Scientist: The target is a DinB superfamily protein from the Terrabacteria group: MKATQLSIDTLDRARERFLETLEEMTLDEANTMPQPLIKSVTWLIWHTSRTIDYQISNLAGLSPVWFDGHKEAFRLDLPDDTEDWKHTPQEAAKVIAPSKEVLINYLNAAITRTHNYLENLPEESLSDIIDTSWTPAVTRQVRIVSTIDDAVMHSGQAVYSKRLVLGH

The starting nanobody, numbered sequentially along its chain, is: QVKLQQSGGGLVQPGGSLRLSCAASESISGNVSLGWYRQAPGNQRELVATINSLGSTNYADSVKGRFTISRDNAKNTVYLQMNNLEPGDTAVYYCNLIKWSSPFKVDFYWGQGTQVTVSS

Colleague: All the structures and binding outcomes here are computed predictions, with no assay behind them.

Scientist: In the binder's CDR2, Ser53 hydrogen-bonds to the target's Asp131. Would swapping serine 53 to arginine cost it grip?

Colleague: Yes, its predicted grip loosens greatly. Arg53 only grazes the target's Thr132, and the binder's Gln1, Asn31 and Ser33 lose hydrogen bonds too. Arginine's charge complements aspartate, but it is probably too long for this spot.

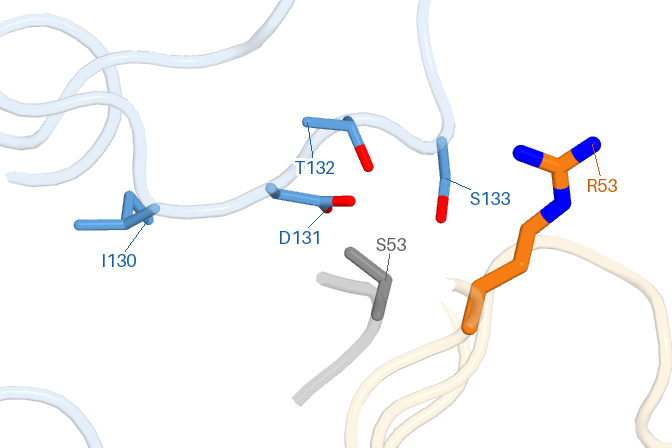
Serine 53 to arginine near the target's Asp131 and Thr132, with the old side chain gray, the new one orange and target residues blue. Dashes in these pictures mark polar contacts in a single prediction; the description keeps to bonds found in a majority of the models.

Scientist: Next door, Leu54 rests on the target's Ile130 and Thr132. Is binding lower or higher after leucine 54 to isoleucine?

Colleague: Neither; it is predicted to be essentially the same. Ile54 keeps those contacts and also touches Asp131, so either hydrophobic shape seems to suit this loop. The starting design remains the running best.

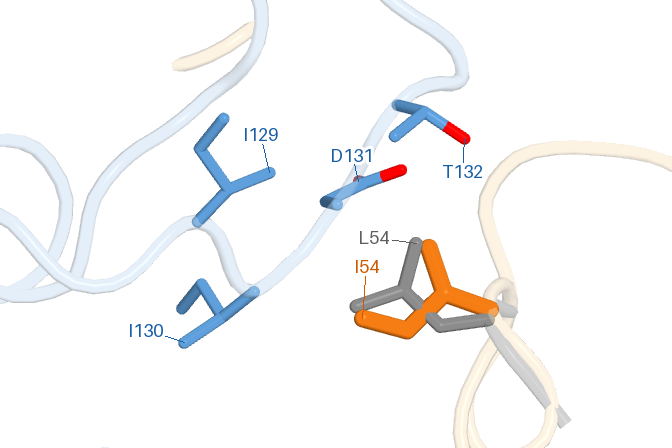
Leucine 54 to isoleucine beside the target's Ile130, Asp131 and Thr132.

Scientist: Asp107 in CDR3 lies against the target's Glu83, a like charge. Does aspartate 107 to asparagine favour or disfavour binding?

Colleague: It does neither in the model. Asn107 still touches Glu83 and adds packing and a hydrogen bond with the target's Trp85. Removing the repulsion brings no clear gain, perhaps because it was weak to begin with. Asp107 stays.

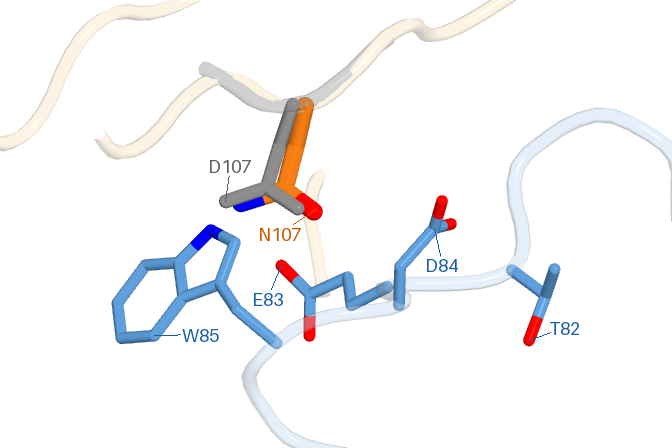
Aspartate 107 to asparagine near the target's Glu83 and Trp85.

Scientist: Phe108, also in CDR3, sits against the target's helical Arg50 and Tyr54. Does phenylalanine 108 to methionine damage binding?

Colleague: It does; predicted binding suffers. Met108 lies on the target's Ser63 and Phe67 instead, and the binder's Asn31, Ser33 and Trp110 lose hydrogen bonds. Leaving Tyr54 may be what unsettles the interface.

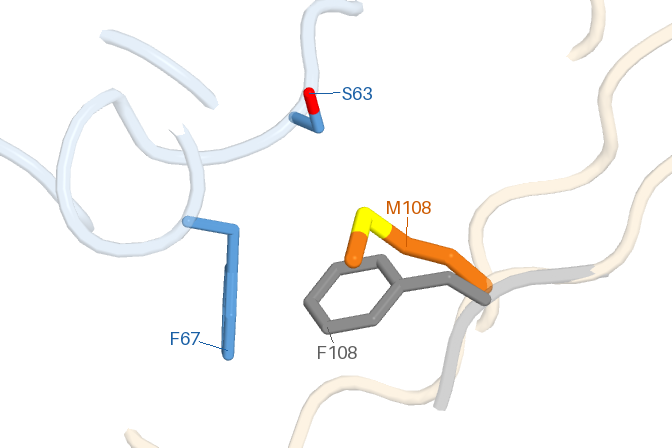
Phenylalanine 108 to methionine near the target's Ser63 and Phe67, with the old binder laid onto the new pose.

Scientist: In CDR3, Trp100 hydrogen-bonds to the target's Gln55 and leans on Arg143, while Ser102 brushes its Trp134. Would tryptophan 100 to phenylalanine with serine 102 to threonine loosen the grip?

Colleague: Yes, the modelled grip loosens. Phe100 touches Trp134 and Arg143 but lacks the ring NH to bond with Gln55, and Thr102 still only brushes Trp134. The missing bond is a plausible cause, though the swaps can't be judged separately.

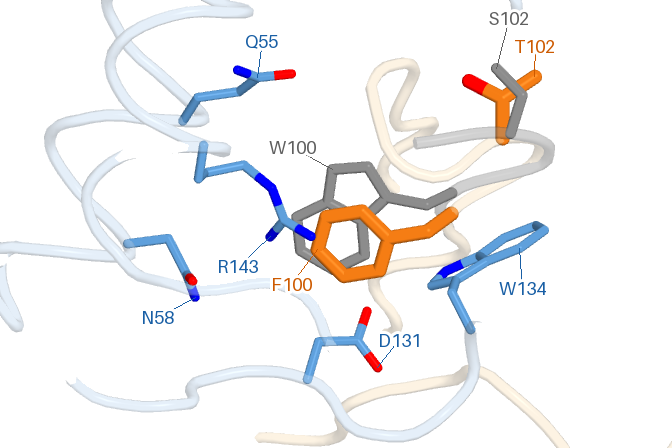
Tryptophan 100 to phenylalanine and serine 102 to threonine near the target's Gln55, Trp134 and Arg143.

Scientist: Gly30 in CDR1 makes a backbone hydrogen bond to the target's Ser133. Where does glycine 30 to serine leave binding, lower or higher?

Colleague: Higher, by the prediction, and this variant becomes the running best. Ser30 loses that bond and scarcely meets Ser133, so the contacts don't explain the gain. Serine might steady the loop, being less flexible than glycine.

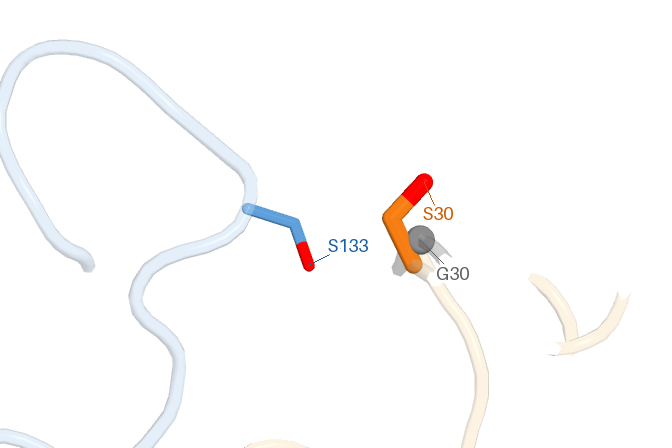
Glycine 30 to serine beside the target's Ser133.

Scientist: Phe104 in CDR3 lightly touches the target's Trp85, Ser146 and Asp150. Does phenylalanine 104 to valine help or hinder binding?

Colleague: Neither is expected. Val104 skims the same residues, suggesting that the ring contributes little here. The running best keeps Ser30 and Phe104.

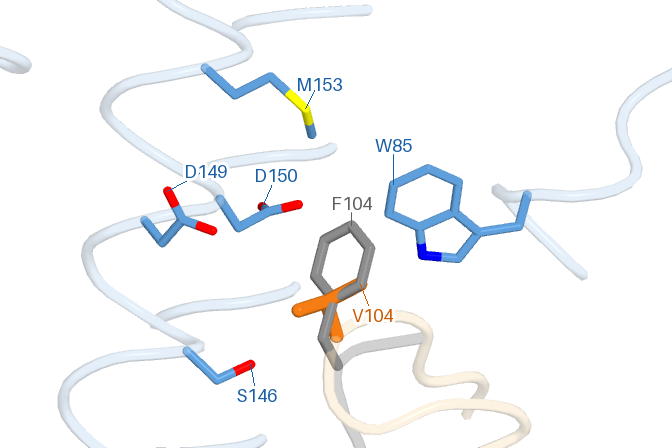
Phenylalanine 104 to valine near the target's Trp85, Ser146 and Asp150.

Scientist: Asn31 in CDR1 bonds through its backbone to the target's Ser133 and rests on Trp134. Is asparagine 31 to aspartate damaging?

Colleague: It is; computed binding suffers. The binder takes a different pose, with no lasting target contact from Asp31. The shape hardly changes, so the charge is the likely trouble, perhaps because the target's loop already carries Asp131.

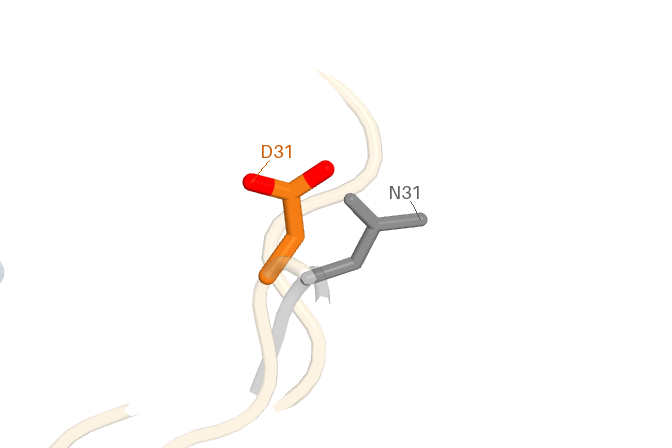
Asparagine 31 to aspartate, with the old binder laid onto the new pose and no target residue close enough to draw.

Scientist: In CDR3, Val106 touches the target's Gln55 and makes a backbone bond to Trp85, while Phe108 covers Arg50 and Tyr54. Would valine 106 to isoleucine with phenylalanine 108 to valine lose grip?

Colleague: No, the predicted grip tightens, and both swaps enter the running best. Ile106 spans Tyr54 and Gln55, though without the Trp85 bond, and Val108 stays on Tyr54. The framework's Tyr37 gains the target's Pro64, and Leu47 replaces Arg45 in bonding to its Ser63. Branched hydrophobic side chains may fit well around Tyr54, but neither swap can be credited alone.

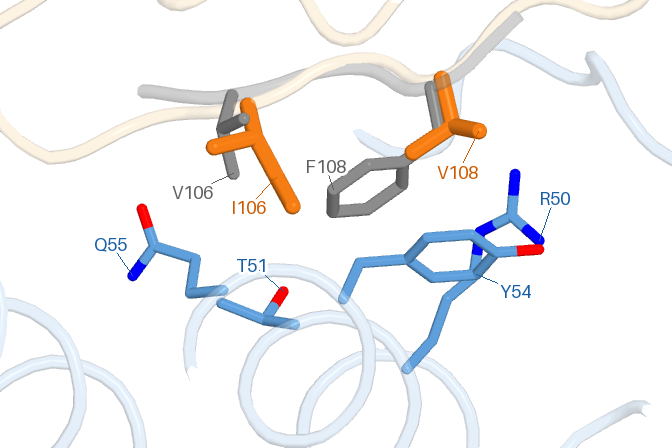
Valine 106 to isoleucine and phenylalanine 108 to valine near the target's Arg50, Tyr54 and Gln55.

Scientist: Ile98 in CDR3 sits against the target's Asn58. Is binding lower or higher with isoleucine 98 to tyrosine?

Colleague: Much lower, as modelled. No reliable pose emerges, so there are no new contacts to read. The large ring probably has too little room against this helix. Ile98 stays.

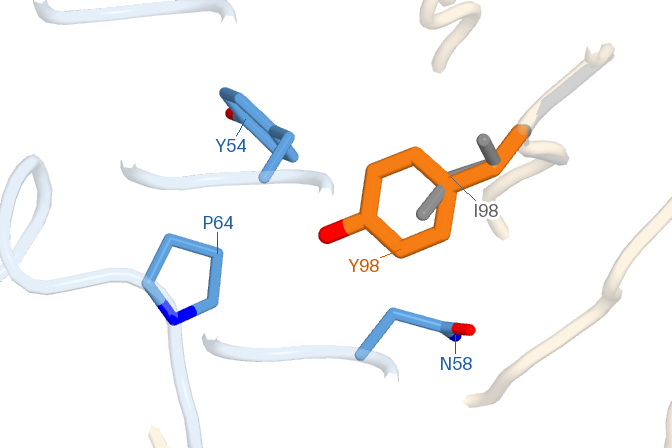
Isoleucine 98 to tyrosine near the target's Tyr54 and Asn58, with the variant laid onto the earlier pose.

Scientist: Back to Asn31, on the target's Ser133 and Trp134. Does asparagine 31 to arginine favour or disfavour binding?

Colleague: It is predicted to disfavour binding. Arg31 keeps those contacts and adds a bond to Ser133's backbone. Farther off, the binder's Leu47 leaves the target's Ser63, and the binder's Asn58 loses its bond to the target's Gly61. Local contacts don't explain the decline, but with both charges faring worse, neutral asparagine seems the better fit.

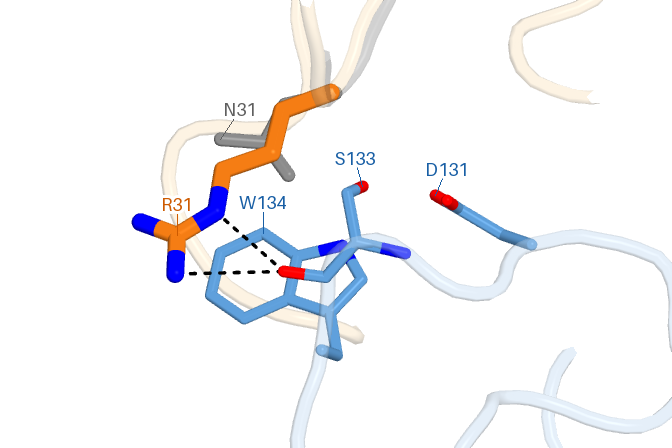
Asparagine 31 to arginine beside the target's Ser133 and Trp134.

Scientist: Ser30 grazes the target's Ser133, and Phe104 now rests on its Ser146. Does serine 30 to asparagine with phenylalanine 104 to glycine harm binding?

Colleague: It does; predicted binding suffers badly. Asn30 bonds to the target's Thr132, Gly104 only skims Gln55 and Trp85, and the binder's Asn58 again loses its bond to Gly61. Glycine may leave CDR3 too flexible, though either swap could be responsible.

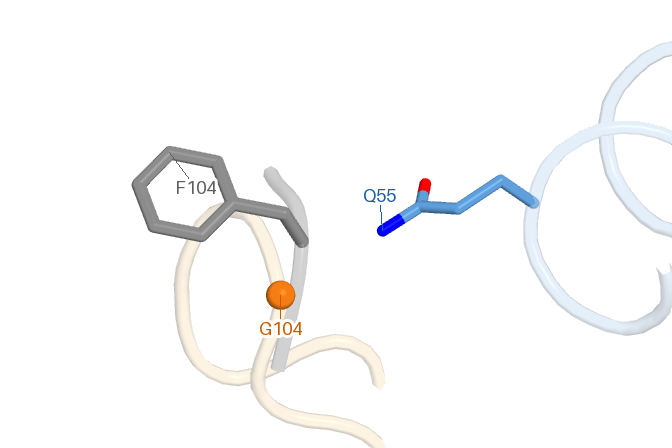
Phenylalanine 104 to glycine near the target's Gln55, with the old binder laid onto the new pose.

Scientist: Ser53 still bonds to the target's Asp131. Would the serine 53 to aspartate variant lose grip?

Colleague: Yes, its grip is expected to loosen. Asp53 bonds to the target's Ser133 instead and puts a negative charge near Asp131. Together with the arginine result, this suggests a place for a small, neutral hydrogen-bond donor.

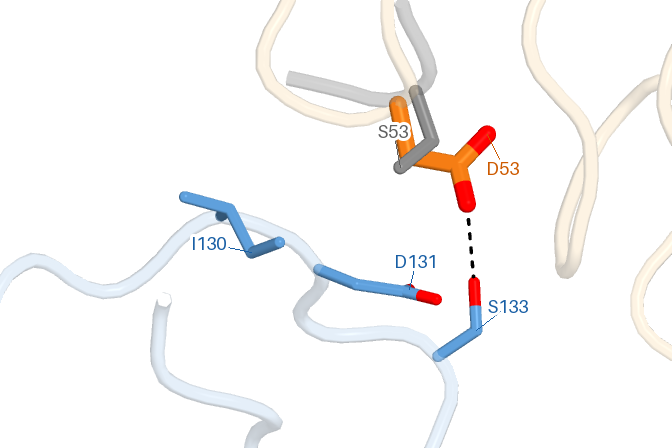
Serine 53 to aspartate near the target's Asp131 and Ser133.

Scientist: And Leu54, on the target's Ile130 and Thr132: does leucine 54 to aspartate lower or raise binding?

Colleague: It lowers computed binding. Asp54 leaves Ile130 and hardly reaches Thr132, while contacts elsewhere are both lost and gained. Since isoleucine is tolerated, this patch probably needs a hydrophobic partner. Leu54 stays.

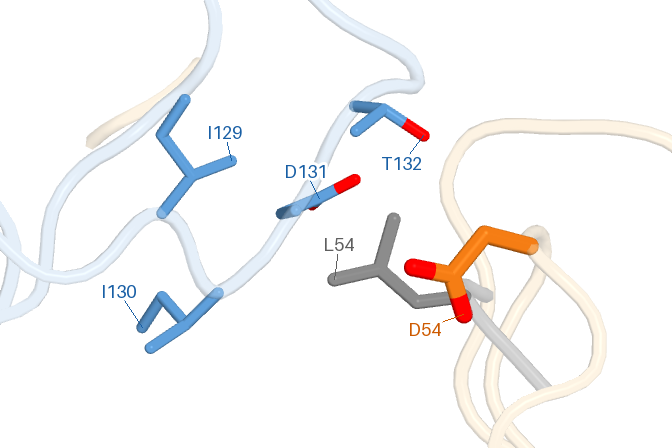
Leucine 54 to aspartate beside the target's Ile130, Asp131 and Thr132.

Scientist: Ser102 brushes the target's Trp134, and Phe104 rests on its Ser146. Is serine 102 to proline with phenylalanine 104 to leucine favourable or unfavourable?

Colleague: Strongly unfavourable in the prediction, with no dependable pose. Proline next to the binder's existing Pro103 could force CDR3 out of shape. Valine's tolerance at 104 makes leucine the less obvious suspect, but neither swap appears alone.

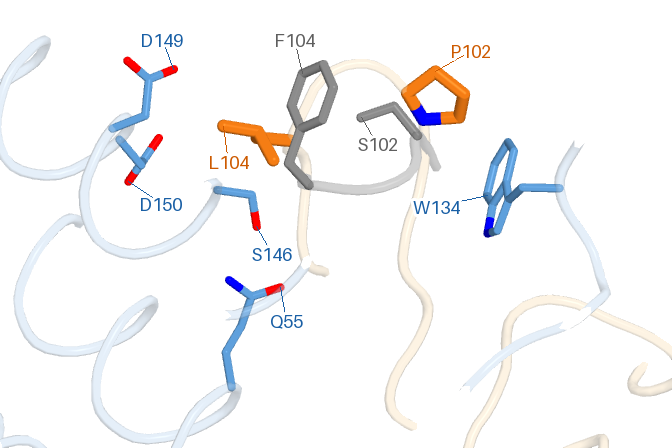
Serine 102 to proline and phenylalanine 104 to leucine near the target's Trp134 and Ser146, with the variant laid onto the earlier pose.

Scientist: Return to Ile98, against the target's Asn58. Does isoleucine 98 to leucine damage binding?

Colleague: It doesn't; predicted binding improves, and Leu98 joins the running best. It keeps Asn58 and also reaches the target's Tyr54, while the binder's Ile106 regains the backbone bond to Trp85. Leucine branches farther from the backbone, which may let it fill the space without tyrosine's bulk.

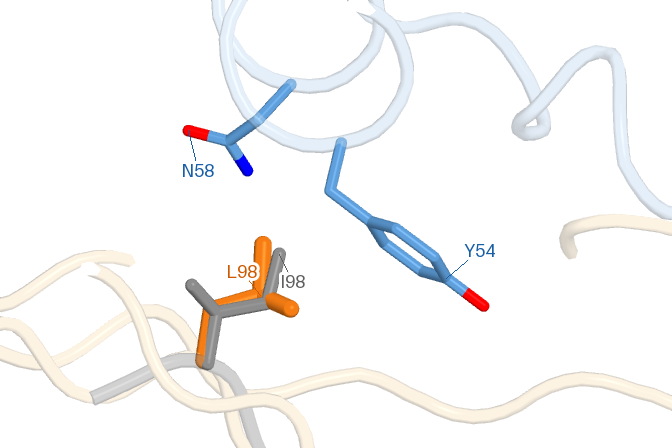
Isoleucine 98 to leucine beside the target's Tyr54 and Asn58.

Scientist: Ser30 grazes the target's Ser133, and Ser53 bonds to its Asp131. Would serine 30 to threonine with serine 53 to phenylalanine weaken the grip?

Colleague: Yes, the modelled grip loosens sharply. Thr30 makes no lasting contact, Phe53 merely skims the target's Ile130, and the binder's Leu54 slips off Thr132. Losing the Asp131 bond fits the earlier results at 53, though threonine may contribute. Both serines stay.

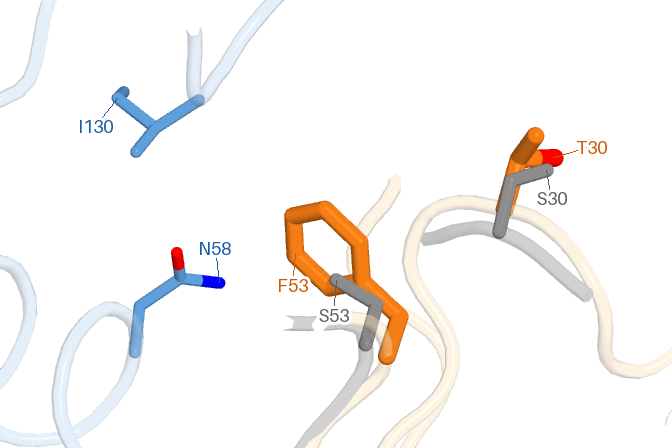
Serine 30 to threonine and serine 53 to phenylalanine, with the target's Asn58 and Ile130 drawn and the old binder laid onto the new pose.

Scientist: Asn52 in CDR2 just reaches the target's Ile130, and Asp107 now only brushes its Trp85. Is binding lower or higher after asparagine 52 to methionine with aspartate 107 to leucine?

Colleague: Far lower, by the prediction. The pose changes, with Met52 on the target's Ala60 and Gly61 and Leu107 holding no stable contact. Hydrophobic side chains at these polar positions may encourage another orientation, but their separate effects are unknown.

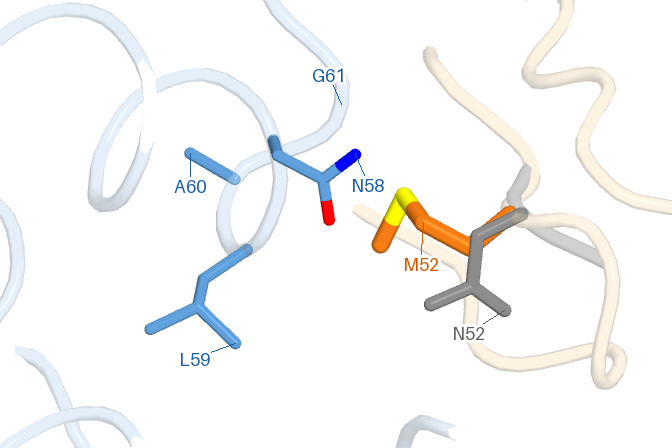
Asparagine 52 to methionine near the target's Ala60 and Gly61, with the old binder laid onto the new pose.

Scientist: Which design comes out best overall?

Colleague: The one combining glycine 30 to serine, isoleucine 98 to leucine, valine 106 to isoleucine and phenylalanine 108 to valine. It is predicted to bind far better than the start, with a confidently modelled interface.

Its sequence is: QVKLQQSGGGLVQPGGSLRLSCAASESISSNVSLGWYRQAPGNQRELVATINSLGSTNYADSVKGRFTISRDNAKNTVYLQMNNLEPGDTAVYYCNLLKWSSPFKIDVYWGQGTQVTVSS

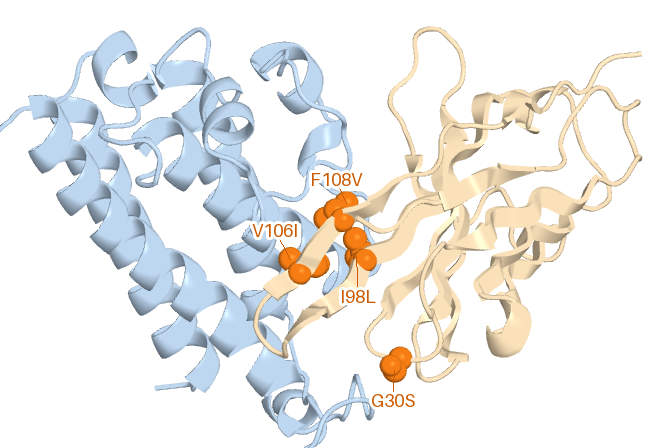
The whole final complex, with the target pale blue, the binder pale orange and side chains that differ from the start as orange spheres.

Scientist: So what does this target want from a binder?

Colleague: The predictions favour medium-sized aliphatic side chains around the target's Tyr54, supplied by the binder's Leu98, Ile106 and Val108, with Trp100 bonding to the target's Gln55 nearby. Along the target's loop from Ile130 to Trp134, they favour neutral Asn31, small hydrogen-bonding Ser53 and leucine or isoleucine at 54, with serine at 30. The framework also carries the interface: Tyr37 and Leu47 meet the target's Ser63, Arg45 and Trp110 its Phe67 and Asp80, and Gln1 joins CDR3's Tyr109 at its Asp81 and Glu83.

The binder tolerates valine at 104 and asparagine at 107. The predictions argue against charges at 31 and 53, aspartate at 54, tyrosine at 98 and methionine at 108. Glycine or proline swaps at the CDR3 tip also look risky, though they appear only alongside other swaps.